# Point mutations in a nanobody designed against a 4'-phosphopantetheinyl transferase domain

The target is a 4'-phosphopantetheinyl transferase domain-containing protein from Eubacteriales.

Target sequence: MTGIDVADVNRIERLLKYNPTFLDSLFCAEEKEYLALRGNNPETIAEFLSLKEAALKALDAREKSDGYSLVEVRVLPNGRHGLVLKGEFRDKKVSASIFHTENNAVAVAETAEN

Starting nanobody (the binder), numbered sequentially: QVQLVESGGGLVQAGGSLRLSCAASGSISSSNVMGWYRQAPGKQRELVAAITREGSTYYADSVKGRFTISRDNAKNTVYLQMNSLKPGDTAVYYCNLIRKDGDESLAYWGQGTQVTVSS

Computed backbone of the complex, before any changes:
């Protein structure tokens, strides 16, 4: 299965300016540490958010209330994004790619065979 | 190179419908995303809808429930069915194709088609 999601960088920049605590509802401590290390860059936040949403869609899990806690984003040494799956998705495999256009992060996620 | 040719724009009254089409040709990889963006005068270009080759879709909140994106992979053609059109949907609509080349994203754009919704 595949999932796609898009996050608007300018909208995230505005949210950060007016209510930066929104990060607490979206990201775990490890993700927030990395984002803070990157200065809470709205482009990086958009990448993380779109990747989490795309992965949840690929898992057919977009209706789960705890979904954001089950899919966590990591940045690999080569700069690419990896996903850590938890709970009921611990044994699943999801690959993801991030694309950029003018003002958007576009994430595509795909489930793989075990 | 990828070429994108849009069609289907025009003038329609509020509440009406239009169907946009975009045919892609050239070096199209097996892994790509096609979609529609729009730009109204004085505004930034915004993503309206996107679709993967496997049929997974994204819609902007402003069009969800009114617009439907689809694609015909055999023809490398993407469609946007626009129903219940509002004056706020007036814009130039651009077809887009995104693919990977190694680690980099490549984006291709059509020339755009005008959609005008009168009240």
């Amino acid at each position: 299965m595949t999932g796609i999601d898009v996050a608007d960088v300018n909208r995230i920049e505005r949210l950060l300016k007016y209510n930066p605590t929104f990060l607490d509802s979206l990201f775990c401590a490890e993700e927030k540490e990395y984002l803070a290390l990157r200065g809470n860059n709205p482009e990086t936040i958009a990448e993380f958010l779109s990747l989490k949403e795309a992965a949840l869609k690929a898992l057919d899990a977009r209706e789960k209330s705890d979904g954001y806690s089950l899919v966590e984003v990591r940045v690999l040494p080569n700069g690419r994004h990896g996903l850590v799956l938890k709970g009921e998705f611990r044994d699943k495999k999801v690959s993801a790619s991030i694309f950029h256009t003018e003002n958007n992060a576009v994430a595509v996620a795909e489930t793989a065979e075990n | 190179q990828v070429q994108l040719v849009e069609s289907g724009g025009g003038l329609v009254q509020a509440g009406g419908s239009l169907r946009l089409s975009c045919a892609a040709s050239g070096s199209i990889s097996s892994s790509n995303v096609m979609g529609w963006y729009r730009q109204a005068p004085g505004k930034q270009r915004e993503l309206v809808a996107a679709i993967t080759r496997e049929g997974s879709t994204y819609y902007a909140d402003s069009v969800k429930g009114r617009f439907t994106i689809s694609r015909d992979n055999a023809k490398n053609t993407v469609y946007l069915q626009m129903n219940s059109l509002k004056p706020g949907d007036t814009a130039v609509y651009y077809c887009n194709l995104i693919r990977k080349d190694g680690d980099e994203s490549l984006a291709y754009w059509g020339q755009g088609t005008q959609v005008t919704v009168s009240s």

All structures and binding changes described here are computational predictions, not experimental observations.

## Trial 1: E54W

E54W seems to hurt predicted binding and is dropped. In the starting design, Glu54 of CDR2 rests against target Thr2, near the like charge of target Glu110. Tryptophan removes that potential repulsion, but the variant has no reliable binding pose, perhaps because the large ring is hard to accommodate.

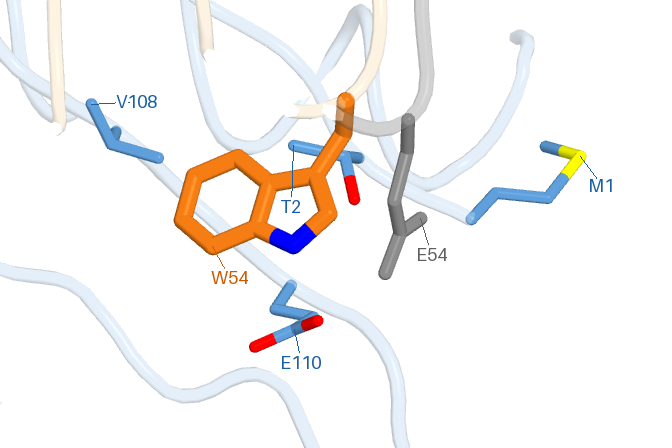
E54W beside target Met1, Thr2, Val108 and Glu110, with the old side chain gray, the new one orange and target residues blue. Each close-up shows one of several predicted models, with close polar atoms joined by dashes; some don't hold up in repeat predictions, and the text doesn't count them.

## Trial 2: S56E

With S56E, the binder is predicted to rank below the starting design, which is retained. Ser56 in CDR2 lies against target Thr2 and Gly3 and hydrogen-bonds to the backbone of Thr2 and Ile4. The glutamate variant cannot be placed with confidence. A long, charged side chain may fit poorly so close to the target strand.

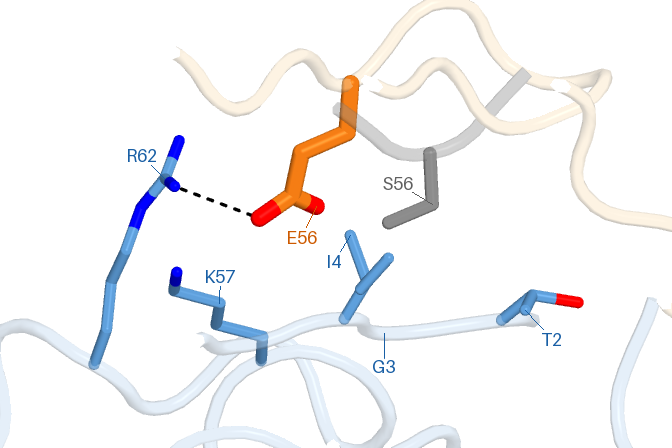
S56E with target Thr2, Gly3, Ile4, Lys57 and Arg62.

## Trial 3: S56A

Versus the starting design, the S56A variant is predicted to be the stronger binder, and it becomes the best design so far. Alanine keeps the contacts with target Thr2 and Gly3 but gives up serine's hydrogen bonds, while binder Val33 loses touch with target Ile4. These losses do not explain the gain. Possibly a methyl group suits this close approach better than a hydroxyl, which must shed water to bind.

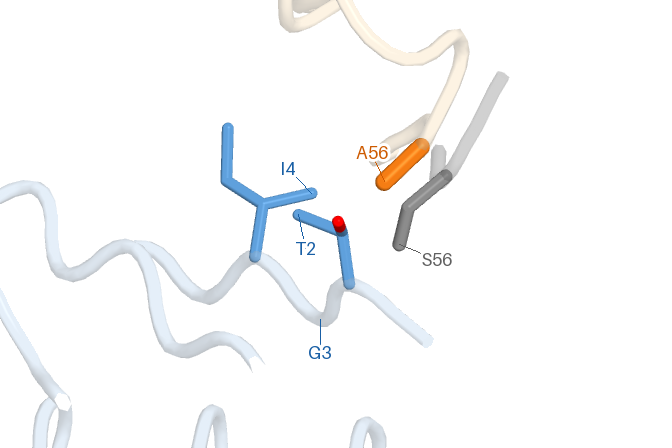
S56A with target Thr2, Gly3 and Ile4.

## Trial 4: S105F

S105F is expected to weaken the complex and is not kept. Ser105 in CDR3 sits against target Phe99 and His100 and hydrogen-bonds to the His100 backbone. With phenylalanine, the nanobody adopts a different pose, in which the residue contacts target Ser95 to Ser97, Phe99 and Val108 to Glu110, and its backbone hydrogen-bonds to Ser97. This broader footprint apparently does not compensate for leaving the original arrangement.

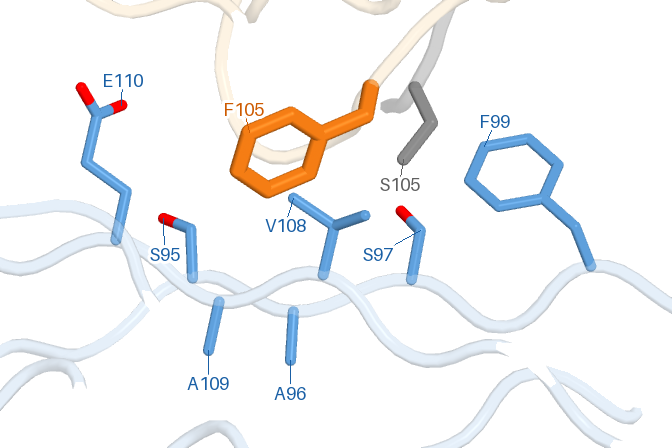
S105F with target Ser95 to Ser97, Phe99 and Val108 to Glu110, the old binder superposed on the new pose.

## Trial 5: S31N

If S31N is made, predicted binding improves, so the mutation joins S56A in the best design so far. Ser31 in CDR1 only grazes target Phe99. The longer asparagine also reaches target Ser97, but both contacts are marginal and say little about the cause of the gain.

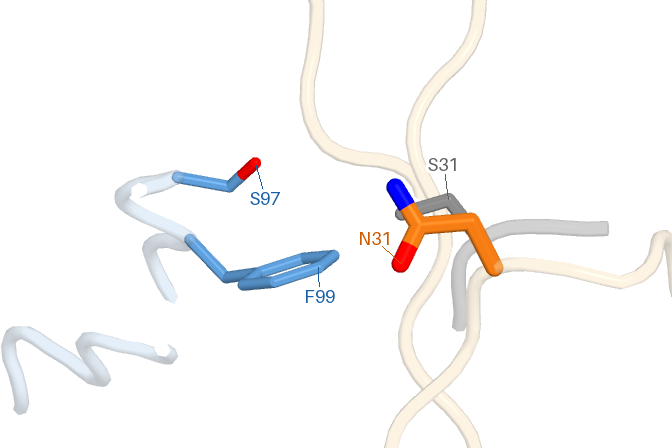
S31N with target Ser97 and Phe99.

## Trial 6: D103W

D103W seems to hurt predicted binding severely and is discarded. Asp103 in CDR3 forms a salt bridge with target Arg80. Tryptophan is bulky and cannot supply the complementary charge, which may be why no dependable pose emerges.

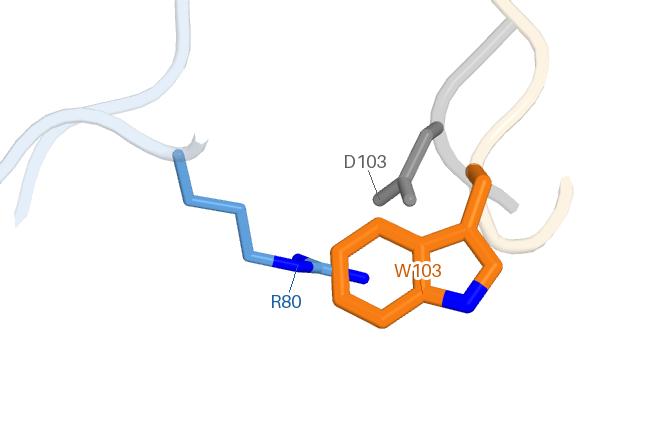
D103W near target Arg80, the variant superposed on the earlier design's pose.

## Trial 7: V33F

With V33F, the binder is predicted to rank far below the best design so far, so valine stays. Val33 in CDR1 makes a hydrophobic contact with target Phe99. Phenylalanine is also nonpolar, yet it leaves the binding mode uncertain, suggesting too little room for an aromatic ring.

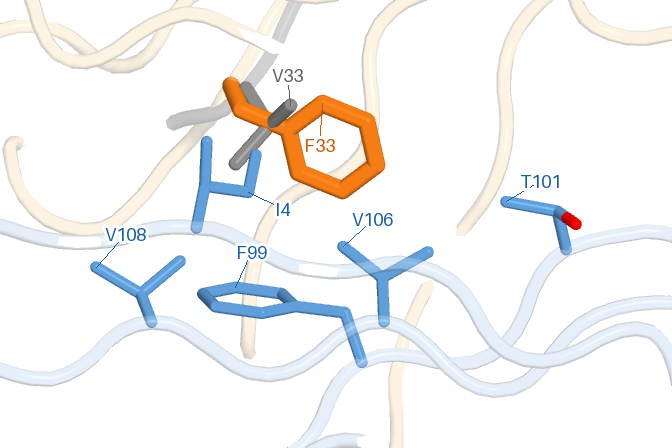
V33F with target Ile4, Phe99, Thr101, Val106 and Val108.

## Trial 8: I98R

Versus the best design so far, the I98R variant is predicted to be a much weaker binder and is set aside. Ile98 in CDR3 nestles against target Phe99, Thr101 and Val106, a largely nonpolar patch on the strands. Arginine yields no convincing complex, plausibly because it replaces snug hydrophobic packing with an unpartnered charge.

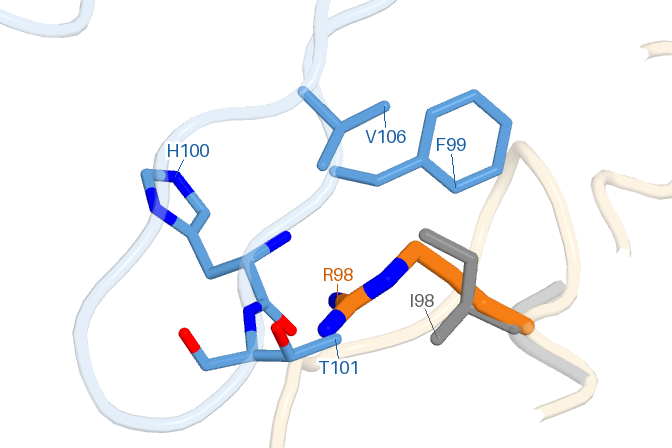
I98R with target Phe99, His100, Thr101 and Val106, the variant superposed on the earlier design's pose.

## Trial 9: D103Y

D103Y is expected to weaken the complex, and aspartate is retained. Tyrosine lies against target Arg80 in place of the salt bridge, and binder framework residue Trp109 gains a contact with target Thr101. The penalty is smaller than with tryptophan, but both results suggest that an aromatic ring is a poor substitute for the negative charge here.

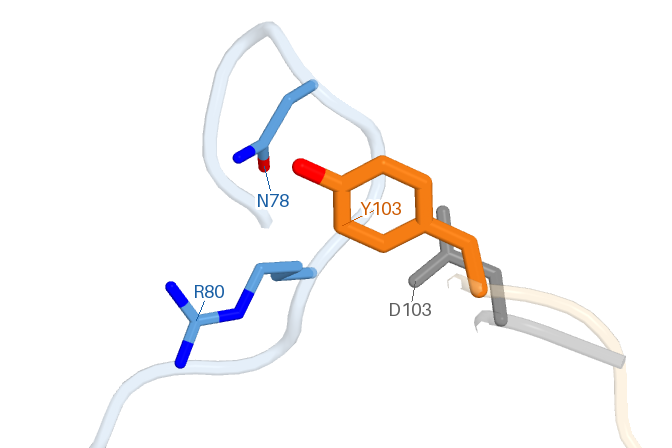
D103Y with target Asn78 and Arg80.

## Trial 10: A107S

If A107S is made, predicted binding is comparable, and the best design so far is unchanged. Ala107 in CDR3 has no consistent target contact, and serine only brushes target Thr101. Elsewhere, binder Ala56 gains a contact with target Ile4, while binder Tyr37 loses its hydrogen bond to Thr101. These shifts may offset one another or simply matter little.

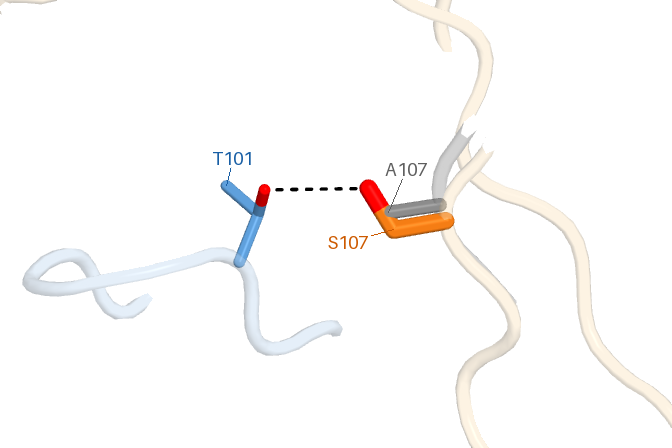
A107S with target Thr101.

## Trial 11: S105G

S105G seems to hurt predicted binding greatly and is not adopted. Glycine removes the side chain with which binder Ser105 meets target Phe99 and His100, and the pose becomes unreliable. Since phenylalanine also scores poorly, bulk alone is probably not the issue. Serine's hydrogen bond to the His100 backbone may matter, and glycine could also loosen CDR3.

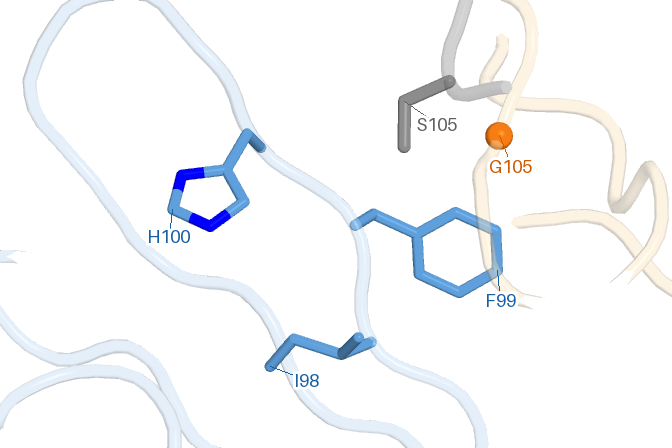
S105G with target Ile98, Phe99 and His100.

## Trial 12: N31T

With N31T, the binder is predicted to fall far below the best design so far, so Asn31 remains. Threonine keeps a faint contact with target Phe99 but, like the original serine, misses target Ser97. Asparagine's extra reach may help, although so marginal a contact does not account for a drop this large.

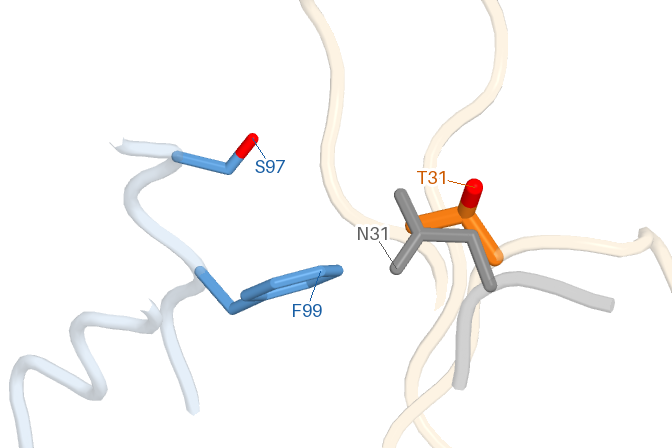
N31T with target Ser97 and Phe99.

## Trial 13: A56L

Versus the best design so far, the A56L variant is predicted to bind much more weakly and is dropped. Leucine preserves the nonpolar character of binder Ala56, but no well-defined pose is obtained. The space against target Thr2 and Gly3 appears too shallow for it.

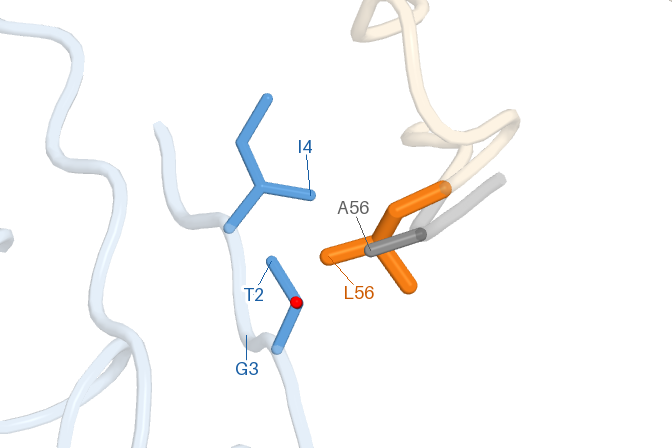
A56L with target Thr2, Gly3 and Ile4.

## Trial 14: K100T

K100T is expected to weaken the complex substantially, so lysine is kept. Lys100 in CDR3 lies along target Phe99 and hydrogen-bonds to the backbone of target Ile98. Threonine retains the Phe99 contact but loses the hydrogen bond, probably because it is too short to reach.

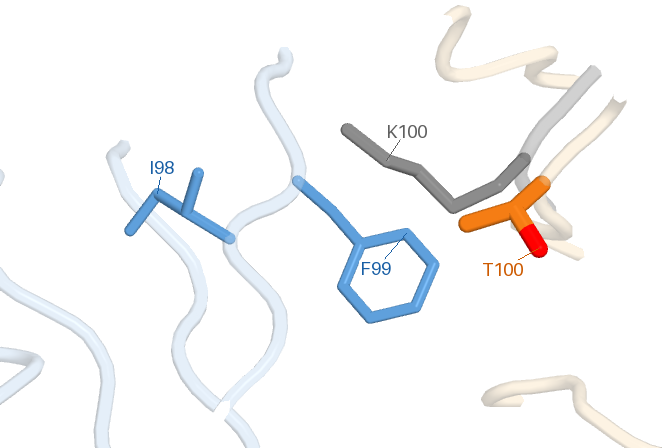
K100T with target Ile98 and Phe99.

## Trial 15: S105L

If S105L is made, predicted binding is far poorer, and serine again stays. The leucine variant has no trustworthy pose. Like phenylalanine and glycine, leucine lacks a hydroxyl, which supports the inference that this position needs a small side chain able to hydrogen-bond to the backbone of target His100.

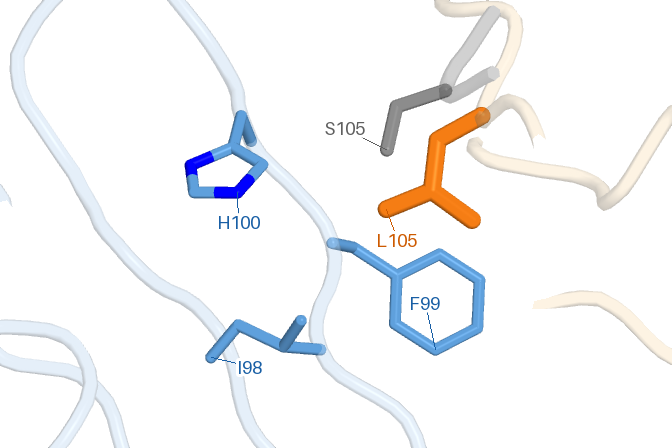
S105L with target Ile98, Phe99 and His100, the variant superposed on the earlier design's pose.

## Trial 16: A56S

A56S seems to hurt predicted binding sharply and is not carried forward. It restores the starting residue, now alongside binder Asn31. This serine touches target Thr2, but it loses the Gly3 contact and does not recover its original backbone hydrogen bonds. The direction agrees with trial 3, and an unsatisfied hydroxyl may add to the cost.

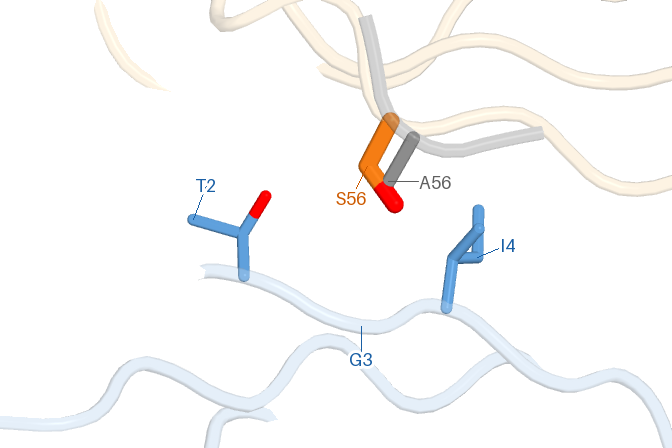
A56S with target Thr2, Gly3 and Ile4.

## Trial 17: A56N

With A56N, the binder is predicted to rank far below the best design so far, and alanine is retained. Asparagine gives no credible pose to replace alanine's fit against target Thr2 and Gly3. Together with glutamate, leucine and serine, it points to a site that favors a side chain both small and nonpolar.

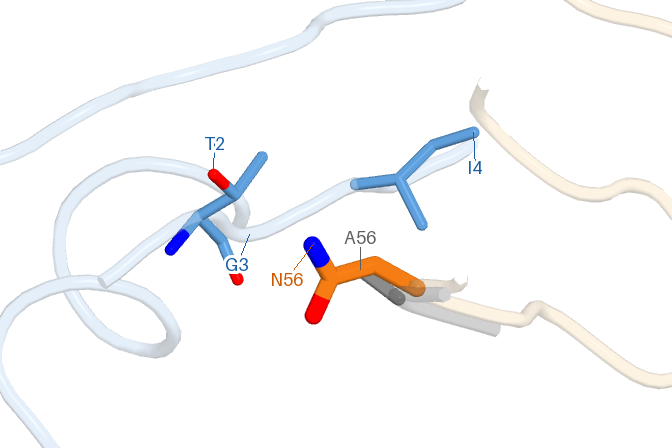
A56N with target Thr2, Gly3 and Ile4.

## Trial 18: Y58D

Versus the best design so far, the Y58D variant is predicted to be a much stronger binder and is adopted. Tyr58 in CDR2 rests on target Asp5 and Val6. Aspartate instead contacts target Ile4, hydrogen-bonds to the Val6 backbone and forms a salt bridge with Lys57 on a target helix. These polar interactions apparently outweigh the nearby like charge of Asp5. Binder Ala107 and Trp109 also gain contacts with target Thr101, while binder Tyr37 loses its hydrogen bond to that residue.

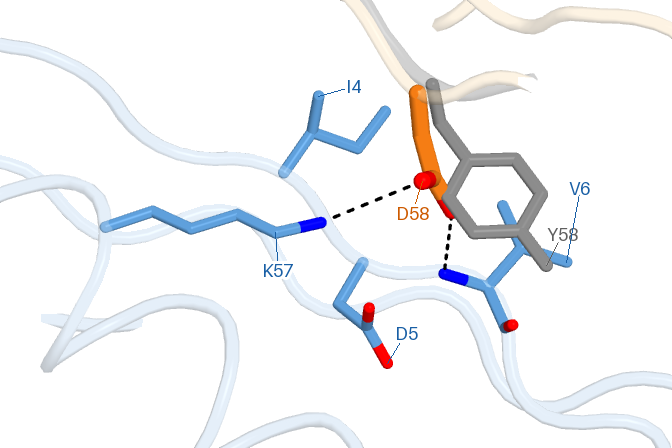
Y58D with target Ile4, Asp5, Val6 and Lys57.

## The resulting design

The best design overall carries S31N + S56A + Y58D. It is predicted to bind far better than the starting nanobody, with a confidently modelled interface.

Final sequence: QVQLVESGGGLVQAGGSLRLSCAASGSISSNNVMGWYRQAPGKQRELVAAITREGATDYADSVKGRFTISRDNAKNTVYLQMNSLKPGDTAVYYCNLIRKDGDESLAYWGQGTQVTVSS

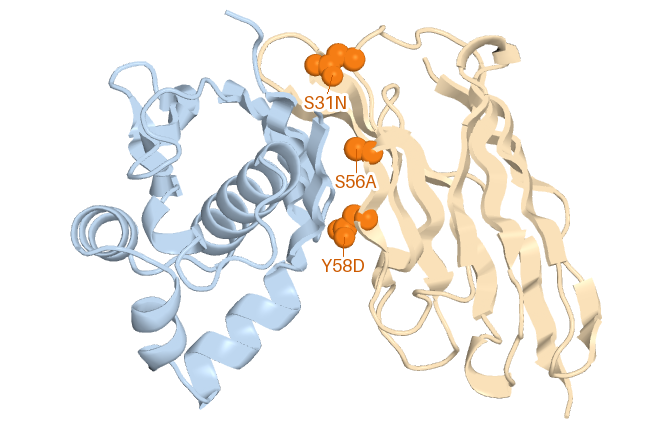
The final complex, with the target pale blue, the binder pale orange and side chains that differ from the start shown as orange spheres.

## What the predictions favor against this target

The modelled site consists mainly of strands. Along target Thr2 to Val6, the predictions favor a small, nonpolar alanine at binder position 56 and an aspartate at 58 that engages both the Val6 backbone and target Lys57. Binder Leu47 and Thr52 add packing against target Val6, Ile4 and Val108, although neither position is varied.

Around target Phe99, compact hydrophobic side chains are favored at binder positions 33 and 98. Lys100 and Ser105 of the binder appear to anchor CDR3 through hydrogen bonds to the target backbone. Asparagine is preferred at binder position 31, for unclear reasons. Aspartate is preferred to aromatics at 103, although its salt bridge with target Arg80 is not among the final design's contacts. Position 107 tolerates serine in place of alanine.

The predictions argue against large aromatic rings at binder positions 33, 54, 103 and 105, a positive charge at 98, anything larger or more polar than alanine at 56, and side chains at 100 or 105 that cannot keep the hydrogen bonds to the target backbone.